Side-chain swaps in a minibinder against a Bradyrhizobium carrier domain protein

The starting design was an 84-residue minibinder that laid its third helix across a largely hydrophobic face of the target, a carrier domain-containing protein from Bradyrhizobium. All structures described here, and every gain, loss or lack of effect, were computed rather than measured.

Target sequence: MNGPTTDDVRAFFGAFLNRKLEDRGRHPLRDLPDDYDLLLSGALDSLAFVEMMMAAGEHFDREIDFENLDPEQMTLIGPLCLFVSEQLRPHPS

Starting binder sequence: NKALEAMIKVYDDIIAYLRSLGTEEGRELADRLQEKKRKVLAEYRKKAAKAGSEGEQRELARWLAKQRREALLSFLLFEQKYGQ

Predicted complex (target, then binder):
Amino acid sequence: MNGPTTDDVRAFFGAFLNRKLEDRGRHPLRDLPDDYDLLLSGALDSLAFVEMMMAAGEHFDREIDFENLDPEQMTLIGPLCLFVSEQLRPHPS
Amino acid sequence: NKALEAMIKVYDDIIAYLRSLGTEEGRELADRLQEKKRKVLAEYRKKAAKAGSEGEQRELARWLAKQRREALLSFLLFEQKYGQ
């Protein structure tokens, strides 16, 4: 019926991040600003970032077209969530 | 130099993973990224030698972040194409 919202995507990424942080004995993150950089912050390394993106495609049962992802914003949680949620929208028809 | 170290780490981590796969596709991308890393480091040295102002240094850091993210995107597309 309704496709996943940007909030659904953000919740998924938040849960993934917090599982990785918990595995490292770190406190969970909350209320991240849209310009929070997932790599420069140290929240994810590059392999975990890619793991997260592949897990999103599996969780939402959609093949996400990463060729259109903007490299300048791809590790920023706000723009990333927006990009992914736009990919998950049903086609207009 | 936090931006430089972050760029090197991303390249090195991705290259090591790709080589660990034991596939021709992984080796080919790893080799391309190794050569790209070499070129980026050479260009960095040229840019850093002439970057005097704080503005020029911030621009250099943004350029390094761009190089880092391009490697990350290449890896993401590789995993989508060849990963399961």
């Amino acid at each position: 019926m309704n496709g996943p919202t940007t909030d659904d995507v953000r919740a998924f990424f938040g849960a993934f991040l917090n599982r990785k942080l918990e595995d490292r004995g770190r406190h969970p993150l909350r209320d991240l600003p849209d310009d929070y950089d997932l790599l420069l912050s140290g929240a994810l390394d590059s392999l975990a970032f890619v793991e997260m993106m592949m897990a999103a495609g599996e969780h939402f049962d959609r093949e996400i077209d990463f060729e259109n992802l903007d490299p300048e914003q791809m590790t920023l949680i706000g723009p990333l969530c927006l990009f992914v949620s736009e990919q998950l929208r049903p086609h207009p028809s | 130099n936090k931006a430089l170290e972050a760029m090197i780490k991303v390249y090195d981590d991705i290259i090591a993973y790709l080589r660990s796969l034991g596939t021709e596709e992984g080796r080919e991308l790893a080799d391309r990224l190794q050569e790209k890393k070499r070129k980026v480091l050479a260009e960095y040295r040229k840019k850093a030698a002439k970057a005097g102002s704080e503005g020029e240094q911030r621009e250099l850091a943004r350029w390094l972040a761009k190089q880092r993210r391009e490697a990350l995107l290449s890896f993401l597309l590789f995993e989508q194409k060849y990963g399961q």

The binder's Leu72, Leu73, Phe75, Leu76 and Leu77 covered a patch that included the target's Phe49, Val50, Met53, Phe66 and Met74. On either side, binder Arg69 and Gln80 hydrogen-bonded to the target's backbone. From the binder's first helix, Val10 and Ile14 met target Ser46, and Tyr17 met target Leu47.

The first mutant had phenylalanine in place of Met7, serine in place of Arg69 and leucine in place of Phe75. It was a far better predicted binder and became the best design so far. Arg69 had bonded to the backbone of target Glu72, whereas serine bonded to that of Pro71. Leu75 kept target Val50 but gave up Leu47, and position 7 made no lasting contact in either form. Smaller side chains may have let the helix settle more comfortably, though no single swap could be credited.

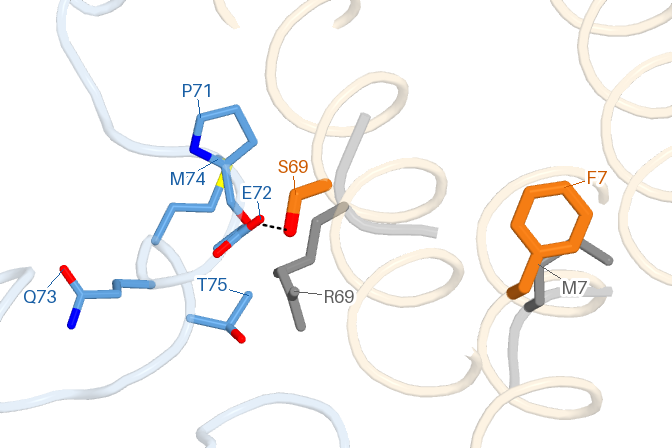
Serine in place of Arg69 and phenylalanine in place of Met7, with old side chains gray, new ones orange and target residues, including Pro71, Glu72 and Met74, blue. Throughout, dashed lines are the polar contacts of just the one model drawn; a bond that most other predictions lack is treated as absent in the text.

Phenylalanine in place of Leu72, isoleucine in place of Leu73 and tyrosine in place of Leu77 were together predicted to be neutral and were not kept. Phe72 added target Val50 to its neighbors, position 73 moved from target Phe66 to Met74, and Tyr77 hydrogen-bonded to target Asp65 and nearby backbone. Contacts lost by binder Ile14 and Arg68 may have offset these gains.

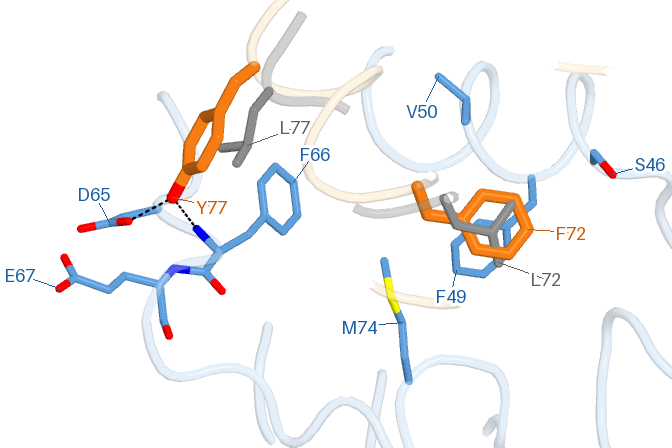
Phenylalanine in place of Leu72 and tyrosine in place of Leu77, with target Phe49, Val50, Asp65 and Phe66.

A mutant with asparagine in place of Val10 and valine in place of Leu72 left predicted binding about the same and was set aside. The shorter Val72 held target Phe49 and Met74 but lost Leu39 and Ser46. Asn10 hydrogen-bonded to that serine, which Val10 had only grazed, and binder Lys66 formed a salt bridge with target Glu72, perhaps compensating.

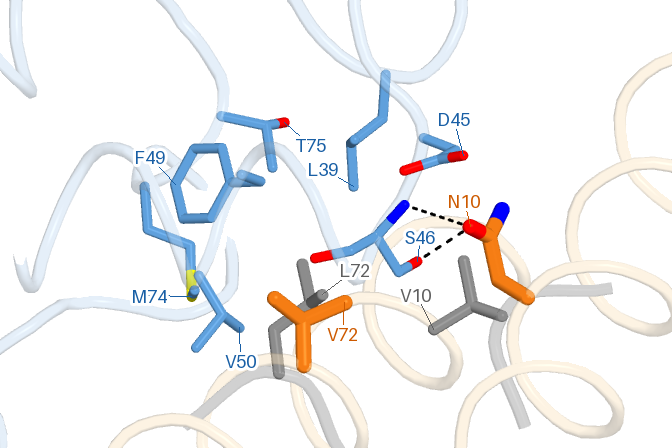
Valine in place of Leu72 and asparagine in place of Val10, with target Leu39, Ser46, Phe49 and Met74.

Lysine in place of Arg62, paired with glutamine in place of Leu75, was predicted to impair binding. Neither residue at 62 engaged the target steadily, while Gln75 still lay against target Val50. The likelier cost was setting a polar amide against a purely hydrocarbon side chain.

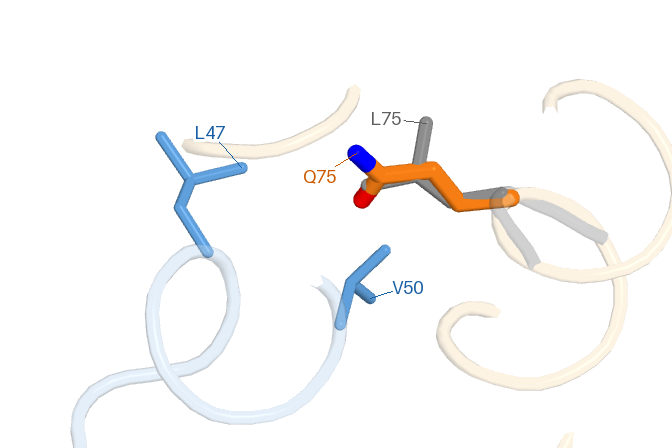
Glutamine in place of Leu75, with target Leu47 and Val50.

Next came leucine in place of Ala6, tryptophan in place of Leu72 and lysine in place of Leu77, a combination predicted to be strongly deleterious. Leu6 reached target Leu39 and Leu40, Trp72 traded target Ser46 for Val50 and Thr75, and Lys77 formed a salt bridge with target Glu67. However, binder Ser69 and Gln80 both lost their hydrogen bonds to the target's backbone. The bulky indole may have propped the helix out of position.

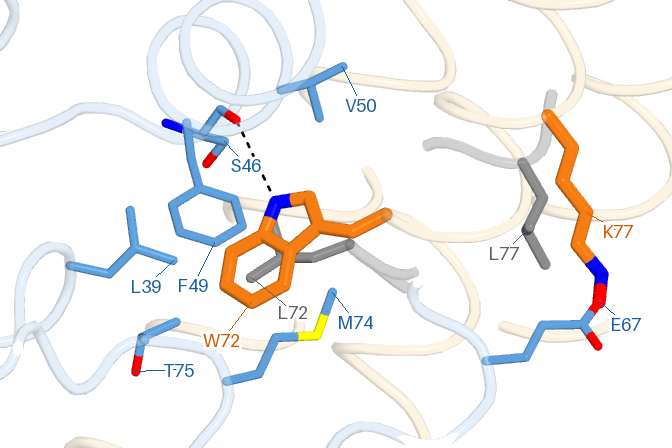
Tryptophan in place of Leu72 and lysine in place of Leu77, with target Phe49, Glu67, Met74 and Thr75.

With glycine in place of Ala6, tyrosine in place of Leu75 and alanine in place of Leu77, the design was a much poorer predicted binder. Tyr75 added target Leu47, but Ala77 fell short of target Glu67, Gly6 lost a faint contact with target Leu40, and binder Gln80 left target Phe66. Reduced coverage and a helix-weakening glycine could both have contributed.

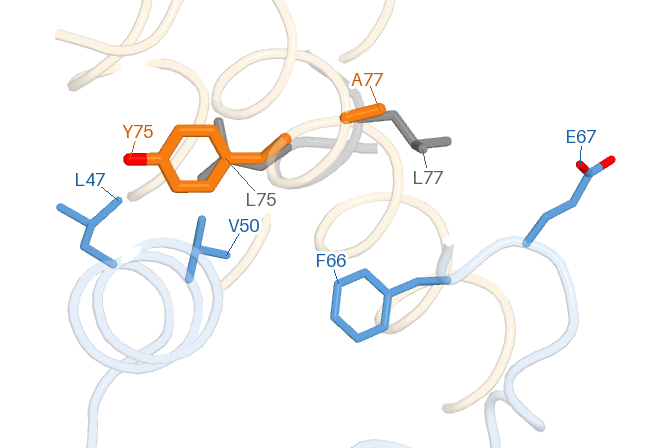
Tyrosine in place of Leu75 and alanine in place of Leu77, with target Leu47, Val50, Phe66 and Glu67.

Histidine in place of Arg62, arginine in place of Lys66 and tyrosine in place of Glu79 were jointly predicted to be deleterious. His62 newly touched target Glu72, Arg66 formed a salt bridge with it, and Tyr79 reached target Val50 as well as Met54. Apart from binder Arg68 leaving target Leu40, the contacts looked favorable and did not explain the result.

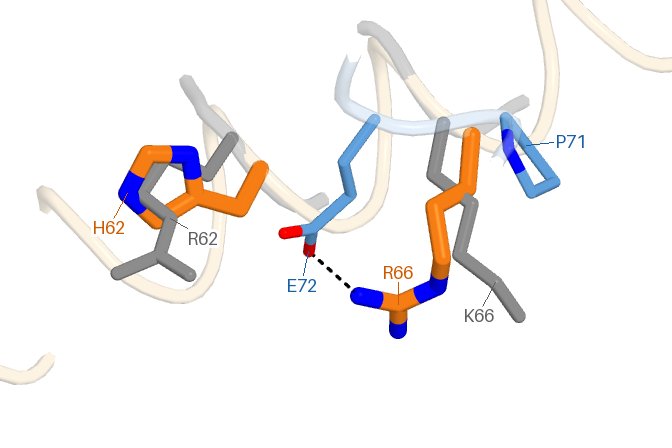
Arginine in place of Lys66 and histidine in place of Arg62, with target Pro71 and Glu72.

Isoleucine in place of Leu73, this time alone, was predicted to improve binding, and the mutant became the best design so far. Leucine had leaned on target Phe66, whereas isoleucine nestled among target Leu69, Pro71 and Met74. Binder Leu77 took up the Phe66 contact, and binder Gln80 gained target Glu63. Since the two side chains are isomers, the benefit probably came from shape, with branching nearer the backbone suiting this nonpolar loop surface.

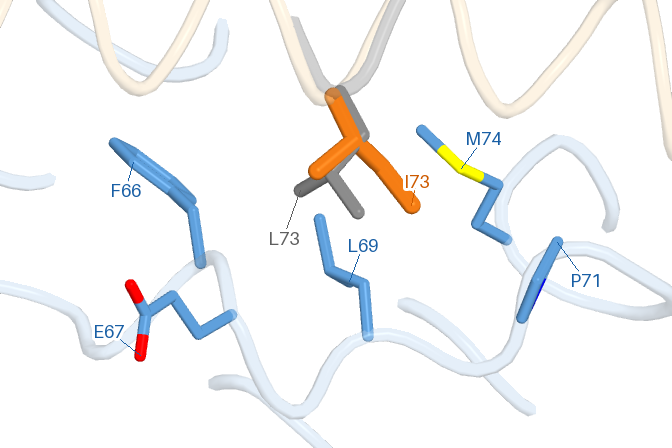
Isoleucine in place of Leu73, with target Phe66, Leu69, Pro71 and Met74.

On that background, phenylalanine in place of Ala65, isoleucine in place of Leu72 and lysine in place of Gln80 were predicted to be neutral and were not carried forward. Phe65 picked up target Leu40, Ile72 lost target Leu39, and Lys80 lacked glutamine's bond to the backbone of target Ile64. The new aromatic contact may have balanced the losses.

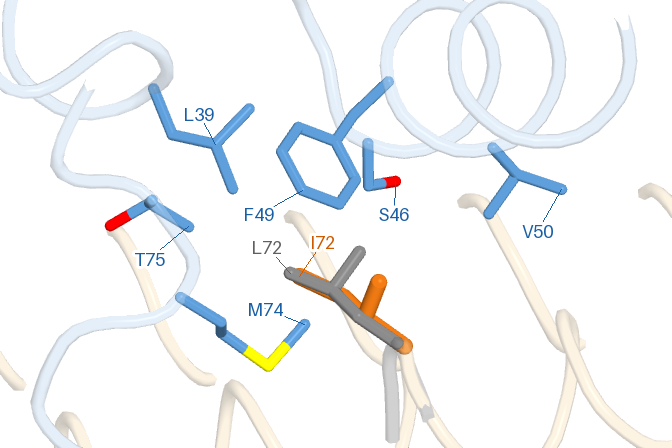
Isoleucine in place of Leu72, with target Leu39, Ser46, Phe49 and Met74.

The mutant carrying lysine in place of Leu77 and asparagine in place of Gln80 was a poorer predicted binder. Both positions kept their partners, and Lys77 added a salt bridge with target Glu67, so the contacts offered no clear cause. Possibly an exposed ion pair was worth less than having leucine beside target Phe66.

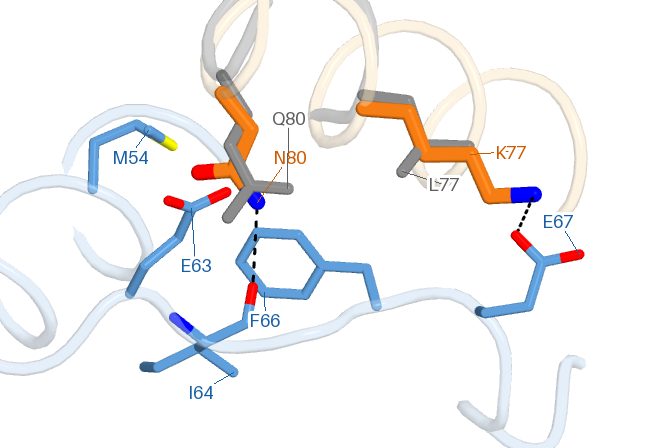
Asparagine in place of Gln80 and lysine in place of Leu77, with target Ile64, Phe66 and Glu67.

Proline in place of Glu70, glutamate in place of Leu75 and glycine in place of Leu77 were predicted to impair binding severely. The mutant could not be placed reliably on the target, leaving its contacts unknown. Glu70 had only skimmed target Pro71, but the leucines had covered target Val50 and Phe66. Removing them while adding proline and glycine plausibly damaged both the hydrophobic face and the helix beneath it.

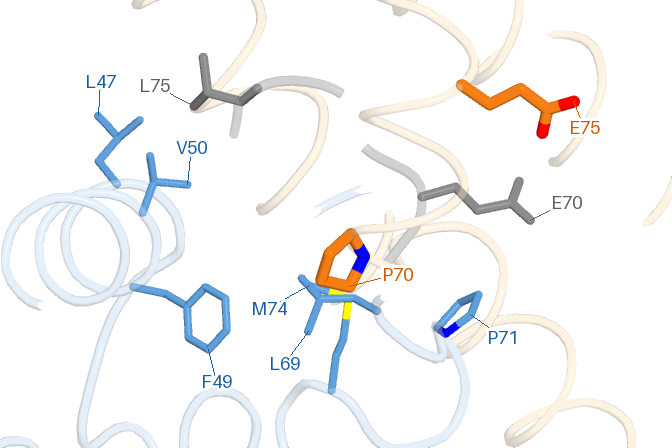
Proline in place of Glu70 and glutamate in place of Leu75, overlaid on the earlier design's pose, with target Val50 and Pro71.

Phenylalanine in place of Tyr17, together with leucine in place of Ile73, gave a poorer predicted binder. Phe17 kept the contact with target Leu47. Leu73 turned back from target Leu69, Pro71 and Met74 to Phe66, and the earlier gains at binder Leu77 and Gln80 disappeared. This mirrored the single swap at 73, making that position the likely cause.

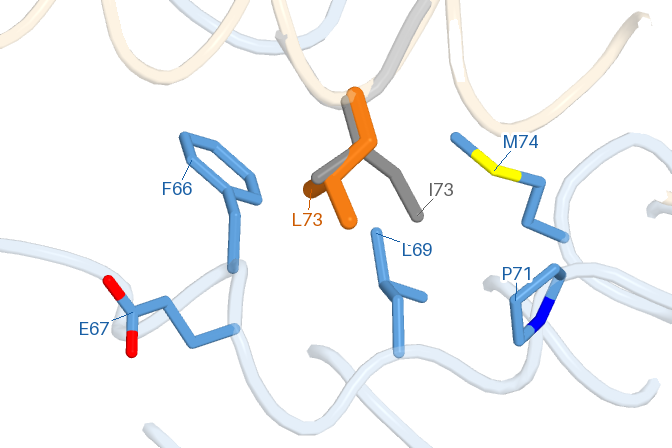
Leucine in place of Ile73, with target Phe66, Leu69, Pro71 and Met74.

Valine in place of Ile8 was predicted to be neutral, and isoleucine stayed. Neither side chain had a stable partner on the target, which probably explained the tolerance, although binder Leu77 did slip off target Phe66.

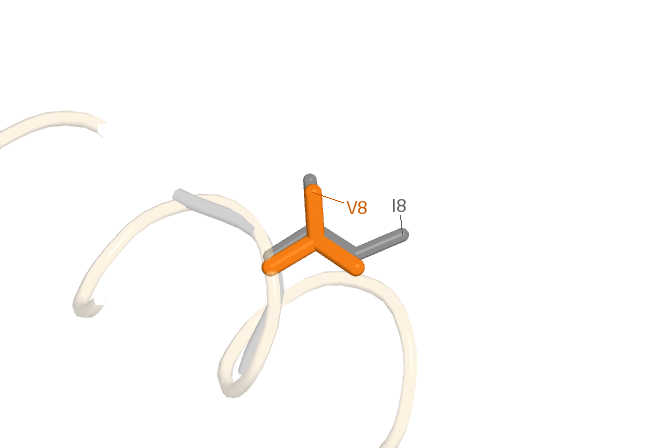
Valine in place of Ile8, with no target residue near enough to show.

Alanine in place of Val10 and glycine in place of Ser69 were predicted to be beneficial, and both entered the best design so far. Direct contact actually shrank: Ala10 only brushed target Ser46, and Gly69 barely met target Pro71 and Met74, giving up serine's hydrogen bond. Meanwhile, binder Arg62 reached target Glu72, and binder Arg68 exchanged target Leu40 for a hydrogen bond to Thr75. Less bulk may have allowed better overall seating, though neither swap was tested alone.

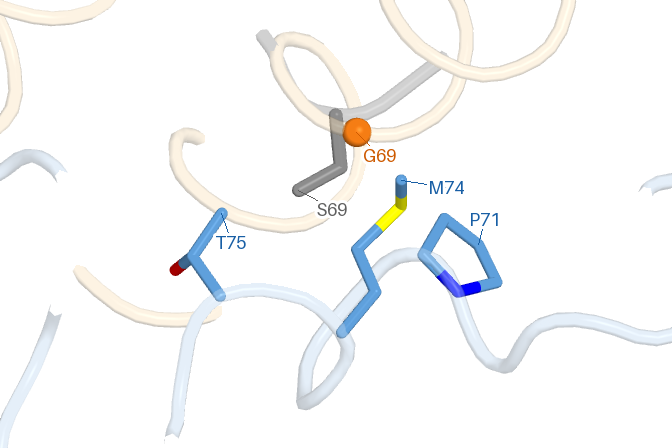
Glycine in place of Ser69, with target Pro71, Met74 and Thr75.

Glutamate in place of Lys66 with proline in place of Leu72 was predicted to be deleterious. Glu66 put a negative charge beside target Glu72, and Pro72 kept target Phe49 and Met74 but lost Ser46. Charge repulsion and a proline within the main binding helix were both plausible causes.

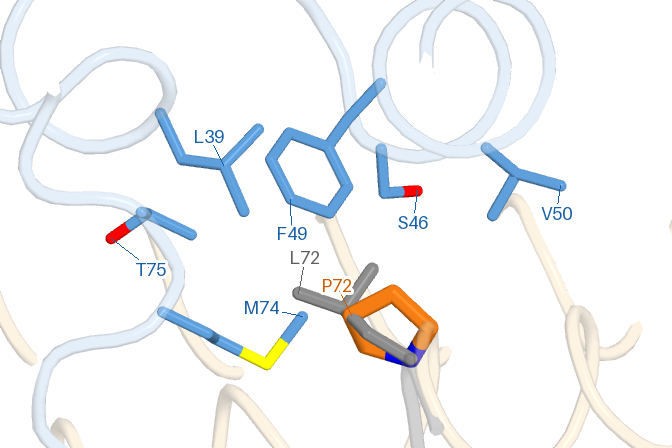
Proline in place of Leu72, with target Ser46, Phe49 and Met74.

Putting isoleucine in place of both Ala10 and Gly69 produced a far poorer predicted binder. Ile10 made fuller contact with target Ser46, as did Ile69 with target Pro71 and Met74. Yet binder Ile14 and Arg62 lost contacts, and binder Arg68 lost a salt bridge with target Asp37. The larger side chains seemed to act as spacers, holding their neighbors off the target.

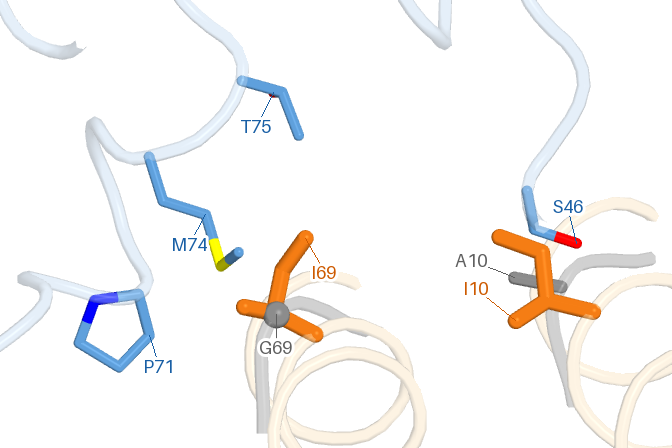
Isoleucine in place of Gly69 and Ala10, with target Ser46, Pro71 and Met74.

Arginine in place of Ala10 and lysine in place of Gln80 were predicted to be strongly deleterious. The binder adopted a different pose, with Arg10 pairing with target Glu67 and position 80 leaving target Ile64 and Phe66 for a site around Asp37 and Thr75. The new salt bridges thus came at the expense of the original fit. Lys80 had appeared in a neutral mutant, which cast more suspicion on the long arginine without isolating it.

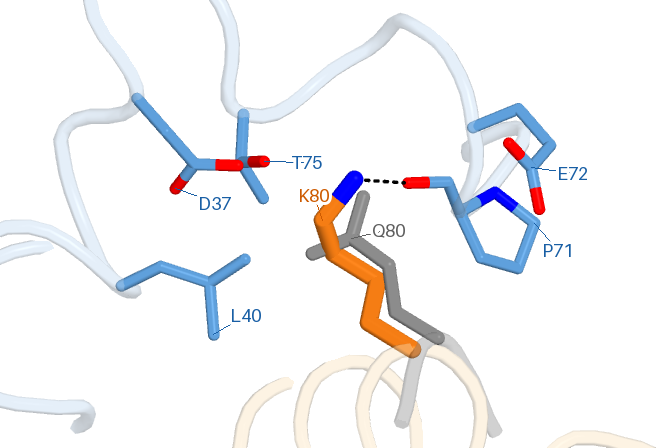
Lysine in place of Gln80, with the old binder overlaid on the new pose and target Asp37, Leu40, Pro71 and Thr75 shown.

Glutamine in place of Leu72 and aspartate in place of Leu77 were predicted to impair binding. Gln72 retained target Met74 but lost Ser46 and Phe49, while Asp77 left target Phe66 and sat near the like-charged Glu67. Lost hydrophobic burial and added repulsion probably both mattered.

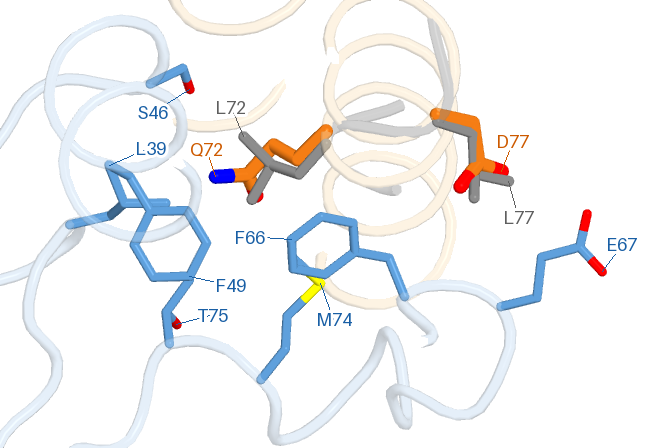
Glutamine in place of Leu72 and aspartate in place of Leu77, with target Phe49, Phe66, Glu67 and Met74.

The best design overall was the mutant that brought in Ala10 and Gly69 on top of Phe7, Ile73 and Leu75. It was a far better predicted binder than the start, and its interface was modelled with confidence.

Final binder sequence: NKALEAFIKAYDDIIAYLRSLGTEEGRELADRLQEKKRKVLAEYRKKAAKAGSEGEQRELARWLAKQRGEALISLLLFEQKYGQ

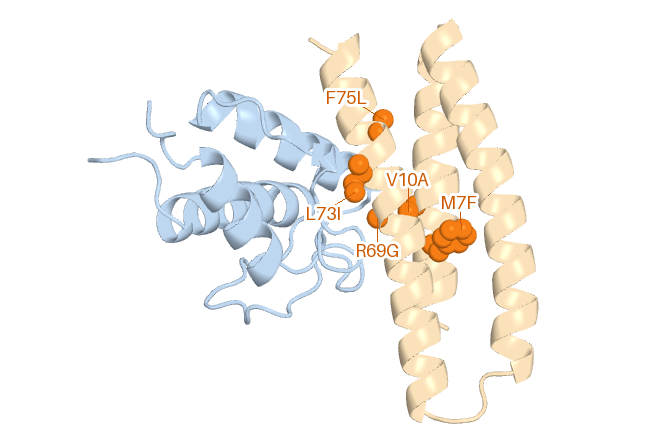
The whole final complex, with the target pale blue, the binder pale orange and side chains that differ from the start as orange spheres.

For this target, the predictions favored an intact helix with a stripe of medium-sized aliphatic side chains. Binder Leu72 covered target Phe49 and Met74, Leu75 and Leu76 covered the target's Val50 and Met53 region, and Leu77 lay against target Phe66. The best-isolated preference was for isoleucine at binder position 73, facing target Leu69, Pro71 and Met74. Position 72 seemed more forgiving, since phenylalanine, valine and isoleucine each appeared there in neutral mutants.

Around that stripe, the predictions favored small residues at binder positions 10 and 69. The best design also kept Ile14 and Tyr17 against target Ser46 and Leu47, arginines at 62 and 68 opposite target Glu72 and Asp37, and Gln80 bonded to the backbone of target Ile64. The features to avoid, all judged from combined swaps, were bulk at 10 and 69, tryptophan at 72, polar or charged residues in the stripe, proline in the binding helix, and acidic side chains near target Glu67 or Glu72. An extra salt bridge or aromatic contact was no guarantee of better predicted binding, particularly when neighboring residues lost their hold.